Client: How does a small protein grip a surface crowded with carboxylates, interspersed with histidines and aromatic rings, when burying a charge means stripping away its water? My target is a DinB-like domain-containing protein from Actinomycetota.

The target sequence is: MSQTPAELLAAYKSNGKEFAEVAASIPAADLNKAMPGGEWPPAFVIHHMVDAELHFATRYLHILTSDKPTIINFAEEAYPDRTHYSQRSAAESIALYKSIHAVIENILENASESDWERKGVHFELGEIPMKQFFAKAVGHNAEHAQQLRDLMA

The starting 90-residue minibinder is: MSEEEKFLNRERERVQPYFAYLGFKVRVRAKEISPDTLKRFLALKKRFYATYERAKANSGDIEKSAKDVKEMEEIYAEAKELVKDYISPN

Consultant: It has to balance charge pairing against nonpolar packing. All structures and changes in binding here are predictions, not measurements. Each variant carries one mutation in the binder and is compared with the parent, the best design so far.

Client: The binder's Phe24, in helix 1, rests against the target's Glu143, His144 and Gln147. What happens to binding with Phe24→Asp?

Consultant: It is predicted to weaken. Asp24 puts a negative charge beside Glu143, and the binder's Arg27 loses its salt bridge to the target's Glu39. Lost ring packing and charge repulsion probably both contribute. We keep the parent.

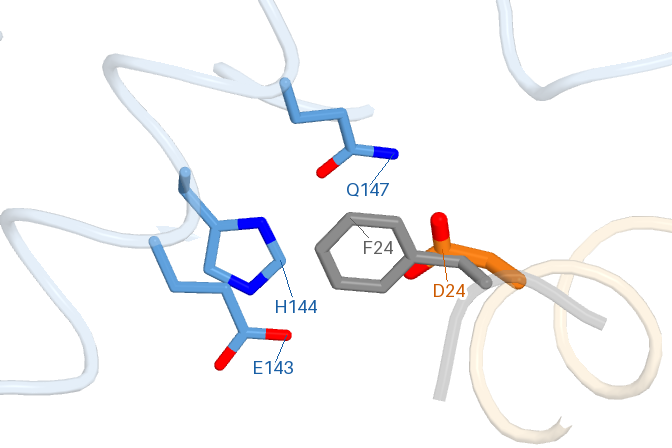
Phe24→Asp near Glu143, His144 and Gln147, with the old side chain gray, the new one orange and target residues blue. These views use one predicted model apiece and draw its polar contacts as dashes; a bond that most other predictions lack is treated as absent in the text.

Client: Ala20, on the same helix, only grazes the target's Gly38 and Trp40. Is Ala20→Glu better, worse or a tie?

Consultant: Far worse, by prediction. No reliable binding arrangement emerges, so there are no new contacts to read. A longer, acidic side chain may fit poorly against a target loop that already carries Glu39.

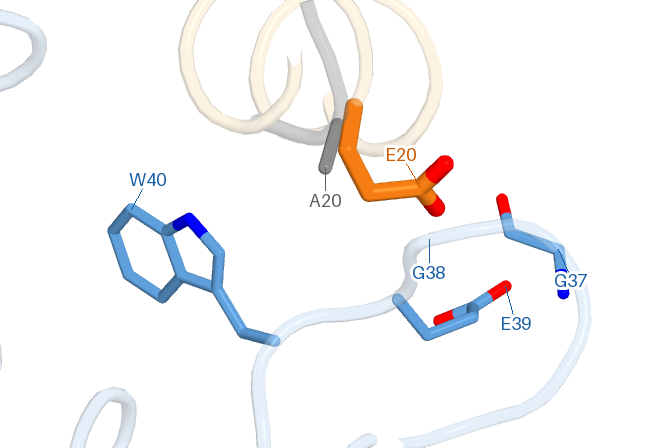
Ala20→Glu beside the target's Gly37, Gly38, Glu39 and Trp40.

Client: Lys25 in helix 1 forms a salt bridge with the target's Glu76. Would Lys25→Tyr tighten or loosen the grip?

Consultant: Loosen it greatly, in the model. Tyr25 hydrogen-bonds to the target's His140 and His144, but the Glu76 bridge goes, as does one between the binder's Arg14 and the target's Asp81. The new bonds apparently cannot replace that charge pairing.

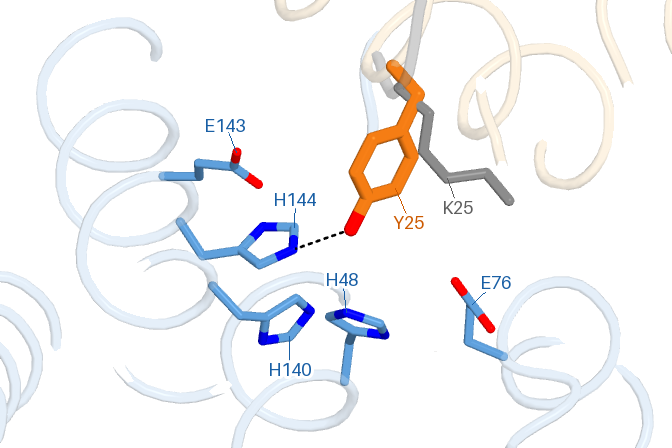
Lys25→Tyr among the target's His48, Glu76, His140, Glu143 and His144.

Client: Back at Ala20, with its light touch on Gly38 and Trp40, what does Ala20→Pro do?

Consultant: Predicted binding gets much weaker, again without a dependable placement. Proline lacks the backbone NH that a helix uses and may distort this stretch. Both substitutions suggest that the position suits a small, helix-friendly residue.

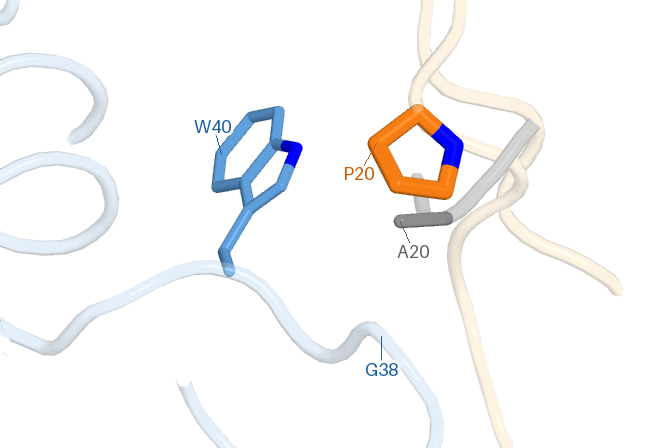
Ala20→Pro, laid onto the parent's pose, beside the target's Gly38 and Trp40.

Client: Tyr21 in helix 1 contacts the target's Trp40, His48, Glu76 and Glu77, hydrogen-bonding to His48 and Glu76. How would you tag Tyr21→Leu?

Consultant: Better, as computed, and it becomes the parent. Leu21 keeps the packing on Trp40, Glu76 and Glu77 but no longer reaches His48. The binder's Asn90 gains a hydrogen bond to the target's Phe74 backbone, while its Arg14 and Tyr18 let go of Asp81. A compact nonpolar side chain may sit more comfortably here, even at the cost of hydrogen bonds.

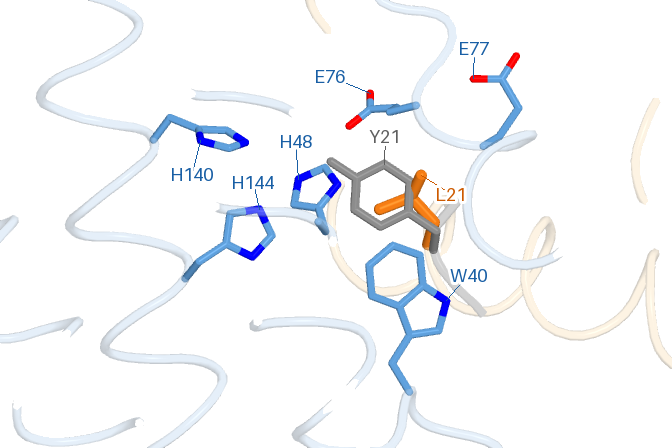
Tyr21→Leu among the target's Trp40, His48, Glu76, Glu77, His140 and His144.

Client: With Leu21 in place, Phe24 still lies on Glu143, His144 and Gln147. Does Phe24→Gln tighten or loosen things?

Consultant: The prediction is a far looser grip, with no trustworthy pose. Glutamine is neutral, so repulsion cannot be the whole story at this position. What both replacements lack is the broad nonpolar ring, which is probably what matters.

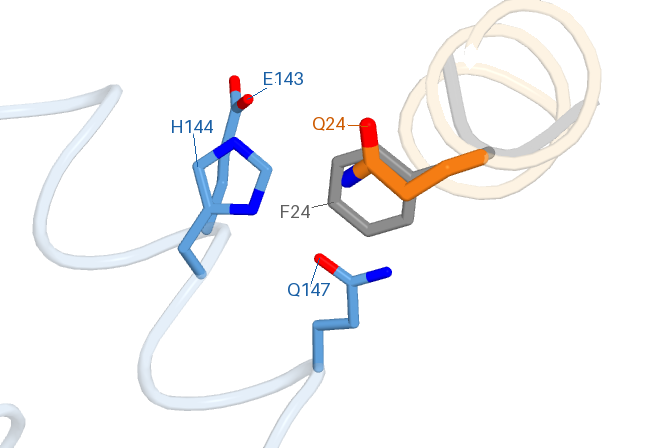
Phe24→Gln facing the target's Glu143, His144 and Gln147.

Client: The binder's Tyr76, in helix 3, just brushes the target's Glu77. What follows from Tyr76→Phe?

Consultant: Binding is expected to get weaker. Phe76 has no lasting contact with the target. The hydroxyl may help near that carboxylate, but so faint a contact hardly explains the result.

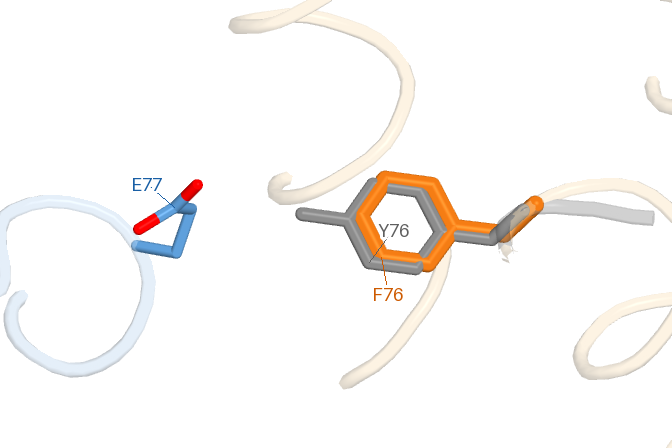
The binder's Tyr76→Phe near the target's Glu77.

Client: Thr37 in helix 2 makes no regular contact with the target. Better, worse or tie for Thr37→Ile?

Consultant: A predicted tie, so the parent stays. Ile37 is also out of contact, which presumably leaves its added nonpolar surface nothing on the target to pack against.

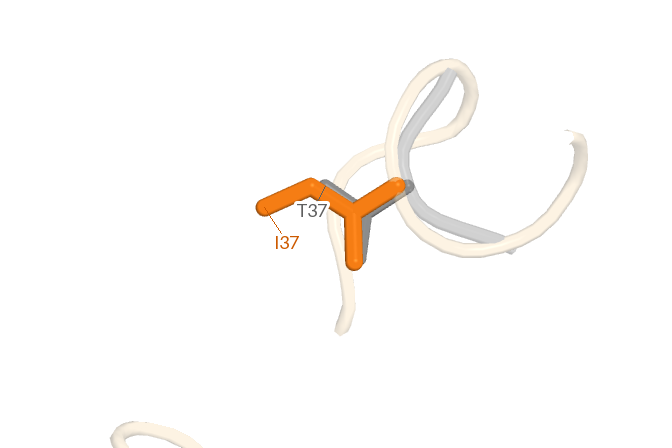
Thr37→Ile, with no target residue close enough to be drawn.

Client: Val28 in helix 1 leans on the target's Glu143. Would Val28→Lys tighten or loosen the hold?

Consultant: Loosen it, the model says. Lys28 both packs against Glu143 and forms a salt bridge with it, but the binder's Phe24 loses its contact there. The new charge pair may come at the expense of more useful packing.

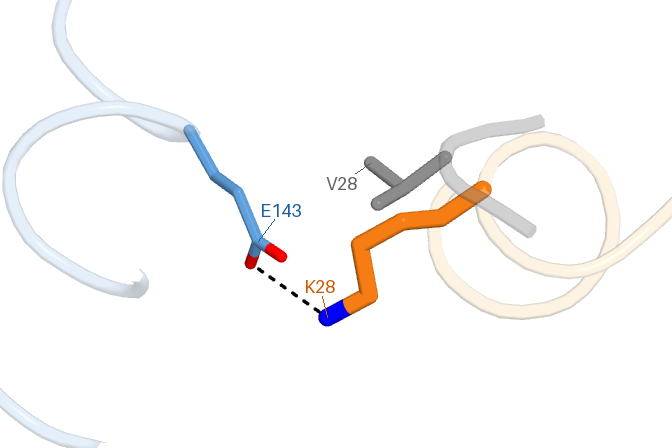
Val28→Lys next to the target's Glu143.

Client: Tyr18 in helix 1 now sits against the target's Glu77 and Ala78. What happens if we go with Tyr18→Phe?

Consultant: Nothing much; predicted binding is roughly unchanged, and we keep tyrosine. Phe18 holds Glu77 but leaves Ala78, while the binder's Ala20 settles against the target's Glu39 and Trp40. The hydroxyl seems dispensable in this parent.

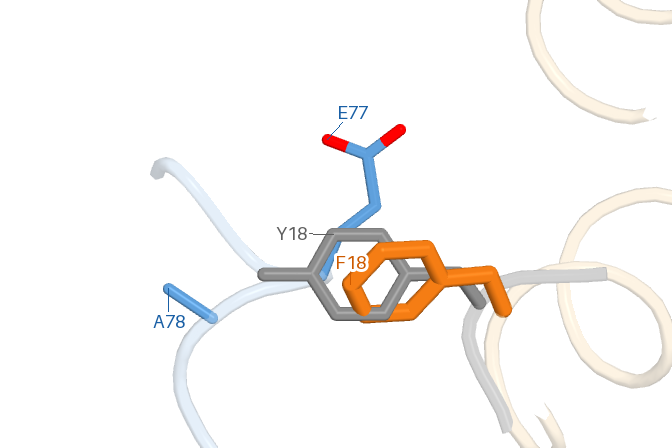
Tyr18→Phe beside the target's Glu77 and Ala78.

Client: Lys80 in helix 3 has a salt bridge to the target's Glu77. Which tag goes on Lys80→Arg?

Consultant: Tie, by prediction. Arg80 keeps the positive charge but only skims Glu77, suggesting that this bridge contributes little. Lysine stays.

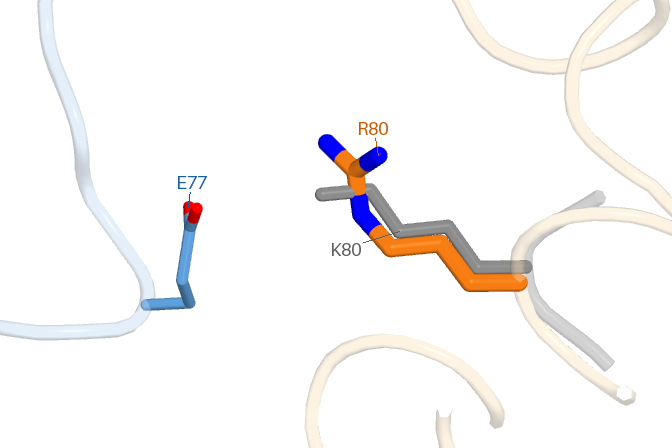
Lys80→Arg near the target's Glu77.

Client: Arg27 in helix 1 pairs with the target's Glu39. Is the grip tighter or looser with Arg27→Lys?

Consultant: Likely neither, in the model. Lys27 pairs with the target's Asp150 instead. With an acid available on either side, one salt bridge seems to stand in for the other. The parent keeps arginine.

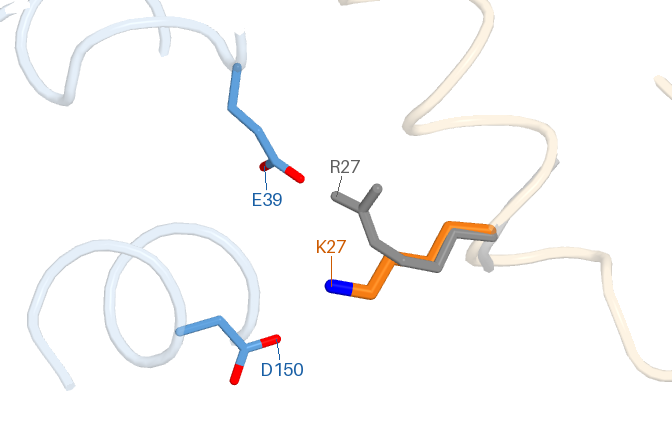
Arg27→Lys with the target's Glu39 and Asp150.

Client: Pro17 in helix 1 touches the target's Phe44, and its backbone hydrogen-bonds to Trp40. What does Pro17→Lys do to binding?

Consultant: It is computed to stay about the same, so proline remains. Lys17 preserves those contacts, adds packing on the target's Pro80 and forms a salt bridge with Asp81. The cost of desolvating and ordering a flexible lysine may cancel the gain.

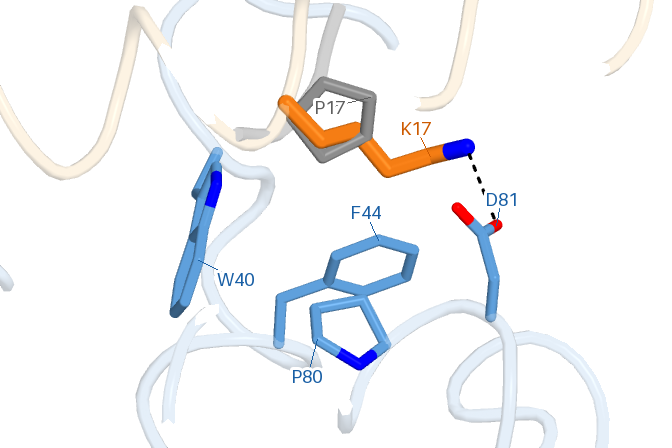
Pro17→Lys among the target's Trp40, Phe44, Pro80 and Asp81.

Client: Leu21 nestles against the target's Trp40, Glu76 and Glu77. Is Leu21→Phe better, worse or a tie?

Consultant: Worse, as modelled. Phe21 reaches the target's His48, and the binder's Arg14 and Tyr18 regain Asp81, but Asn90 loses its hydrogen bond to the Phe74 backbone. That resembles the tyrosine arrangement, so I suspect the bulky ring, more than the hydroxyl, is what suits this spot less well.

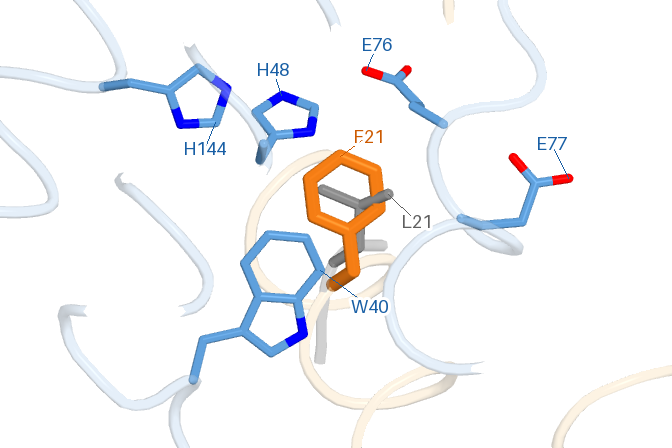
Leu21→Phe among the target's Trp40, His48, Glu76, Glu77 and His144.

Client: Gly23 in helix 1 has no persistent contact with the target. Would Gly23→Ile tighten or loosen the grip?

Consultant: Tighten it, by prediction, and this is the new parent. Ile23 lies against the target's Gly38 and Glu39, while the binder's Ala20 gains packing on Glu39 and Trp40, and Phe24 on Glu39. Gln16's hydrogen bond to the Gly38 backbone and Lys80's bridge to Glu77 disappear. Isoleucine probably fills a gap beside the target loop, and replacing glycine may also steady the helix.

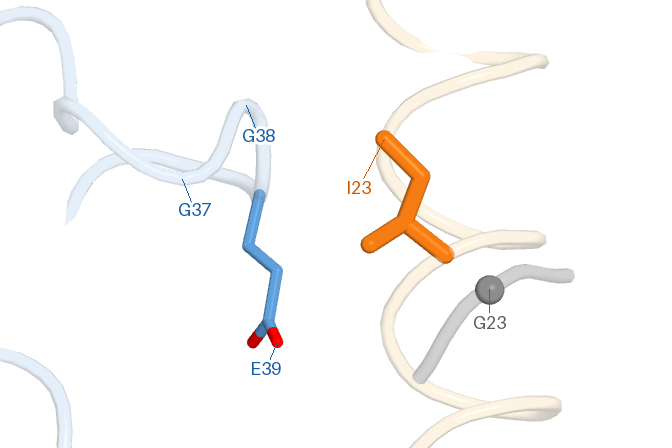
Gly23→Ile beside the target's Gly37, Gly38 and Glu39.

Client: Asn90 ends the binder's tail. Its backbone hydrogen-bonds to the target's Arg59 and His122, and it also bonds to Glu76 and the backbone of Phe74, against which it packs. What comes of Asn90→Gln?

Consultant: Little change is predicted, so asparagine stays. Gln90 keeps the Arg59 bond and packs on Phe74 and Glu76, but gives up the other hydrogen bonds. That detailed network seems replaceable, perhaps because the chain end can adjust.

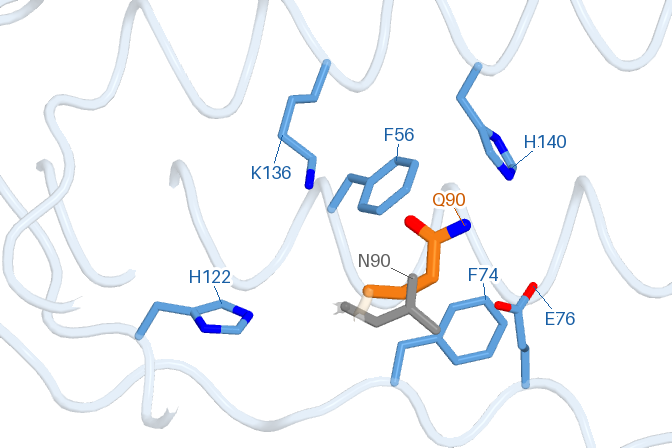
Asn90→Gln among the target's Phe56, Phe74, Glu76, His122, Lys136 and His140.

Client: In this parent, Arg27 bridges to both Glu39 and Asp150 of the target. What is your tag for Arg27→Tyr?

Consultant: Worse, in the prediction. Tyr27 finds no stable contact, and the binder's Phe24 comes away from Glu39. Since lysine is tolerated and tyrosine is less so, positive charge is probably what this position needs.

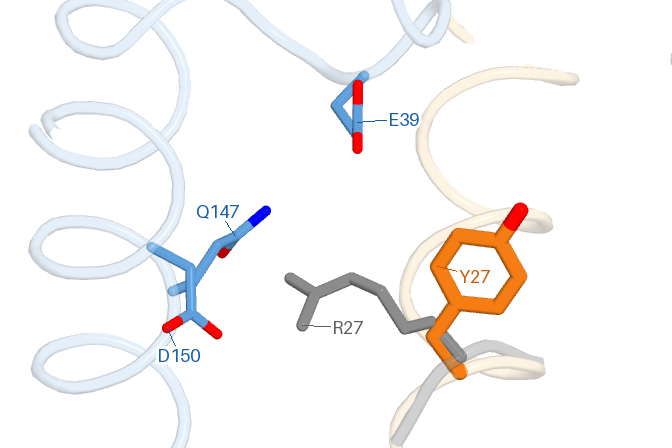
Arg27→Tyr near the target's Glu39, Gln147 and Asp150.

Client: Pro89 in the tail rests on the target's His122, Glu124 and Leu125, with a backbone hydrogen bond to Lys136. Does Pro89→Trp tighten or loosen the hold?

Consultant: Probably neither, as computed, and proline stays. Trp89 lies on the target's Glu76 and Glu77 instead. The binder's Ser88 bonds to Lys136, and Asn90 trades its bonds with Phe74 and His122 for packing on Phe56 and a backbone bond to Glu76. The tail appears to have another, comparable way to settle.

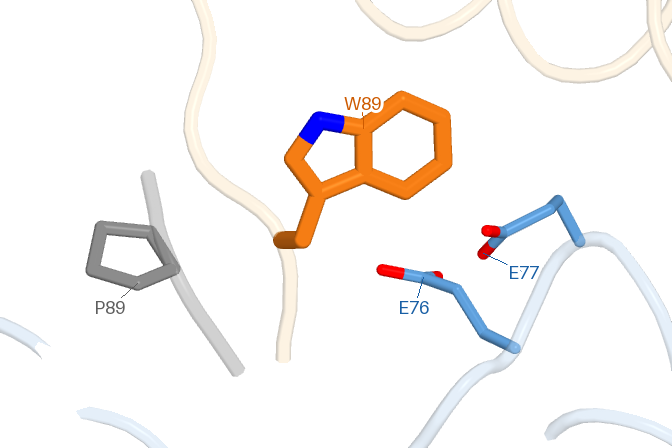
Pro89→Trp near the target's Glu76 and Glu77, with the parent laid onto the new pose.

Client: Which design comes out best overall?

Consultant: The one carrying Tyr21→Leu and Gly23→Ile. It is predicted to bind far better than the start, with a confidently modelled interface.

Its sequence is: MSEEEKFLNRERERVQPYFALLIFKVRVRAKEISPDTLKRFLALKKRFYATYERAKANSGDIEKSAKDVKEMEEIYAEAKELVKDYISPN

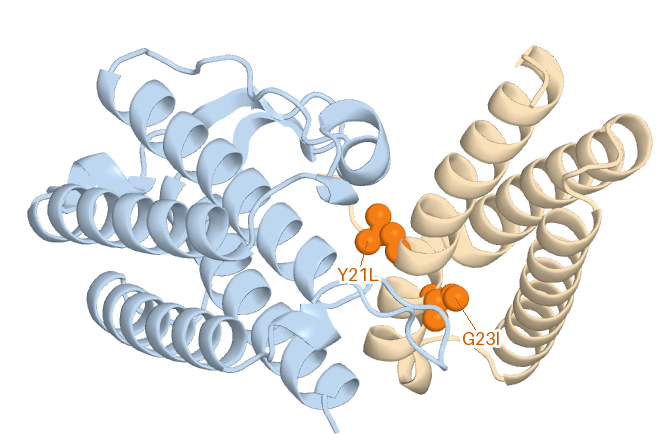
The final complex, with the target pale blue, the binder pale orange and the side chains that differ from the start as orange spheres.

Client: So what does this target want from a binder?

Consultant: The predictions favor well-fitted nonpolar packing along helix 1, despite the acidic surface. That means leucine rather than an aromatic ring at binder position 21, against the target's Trp40, Glu76 and Glu77; isoleucine at 23, against Gly38 and Glu39; and phenylalanine at 24, over Glu143, His144 and Gln147. Small alanine suits position 20, and valine suits 28.

They also favor positive charge in particular places: lysine at 25 for the target's Glu76, and arginine or lysine at 27 for Glu39 or Asp150. Tyrosine is worth keeping at binder position 76, though the reason is unclear. Positions 17, 18, 37, 80, 89 and 90 tolerate the substitutions tried, without gaining from them.

On these predictions, avoid glutamate or proline at 20, polar replacements at 24, and tyrosine in place of the charges at 25 and 27. Avoid adding a salt bridge merely because an acid is within reach: lysine makes one at 17 with no predicted benefit, and at 28 with a predicted loss.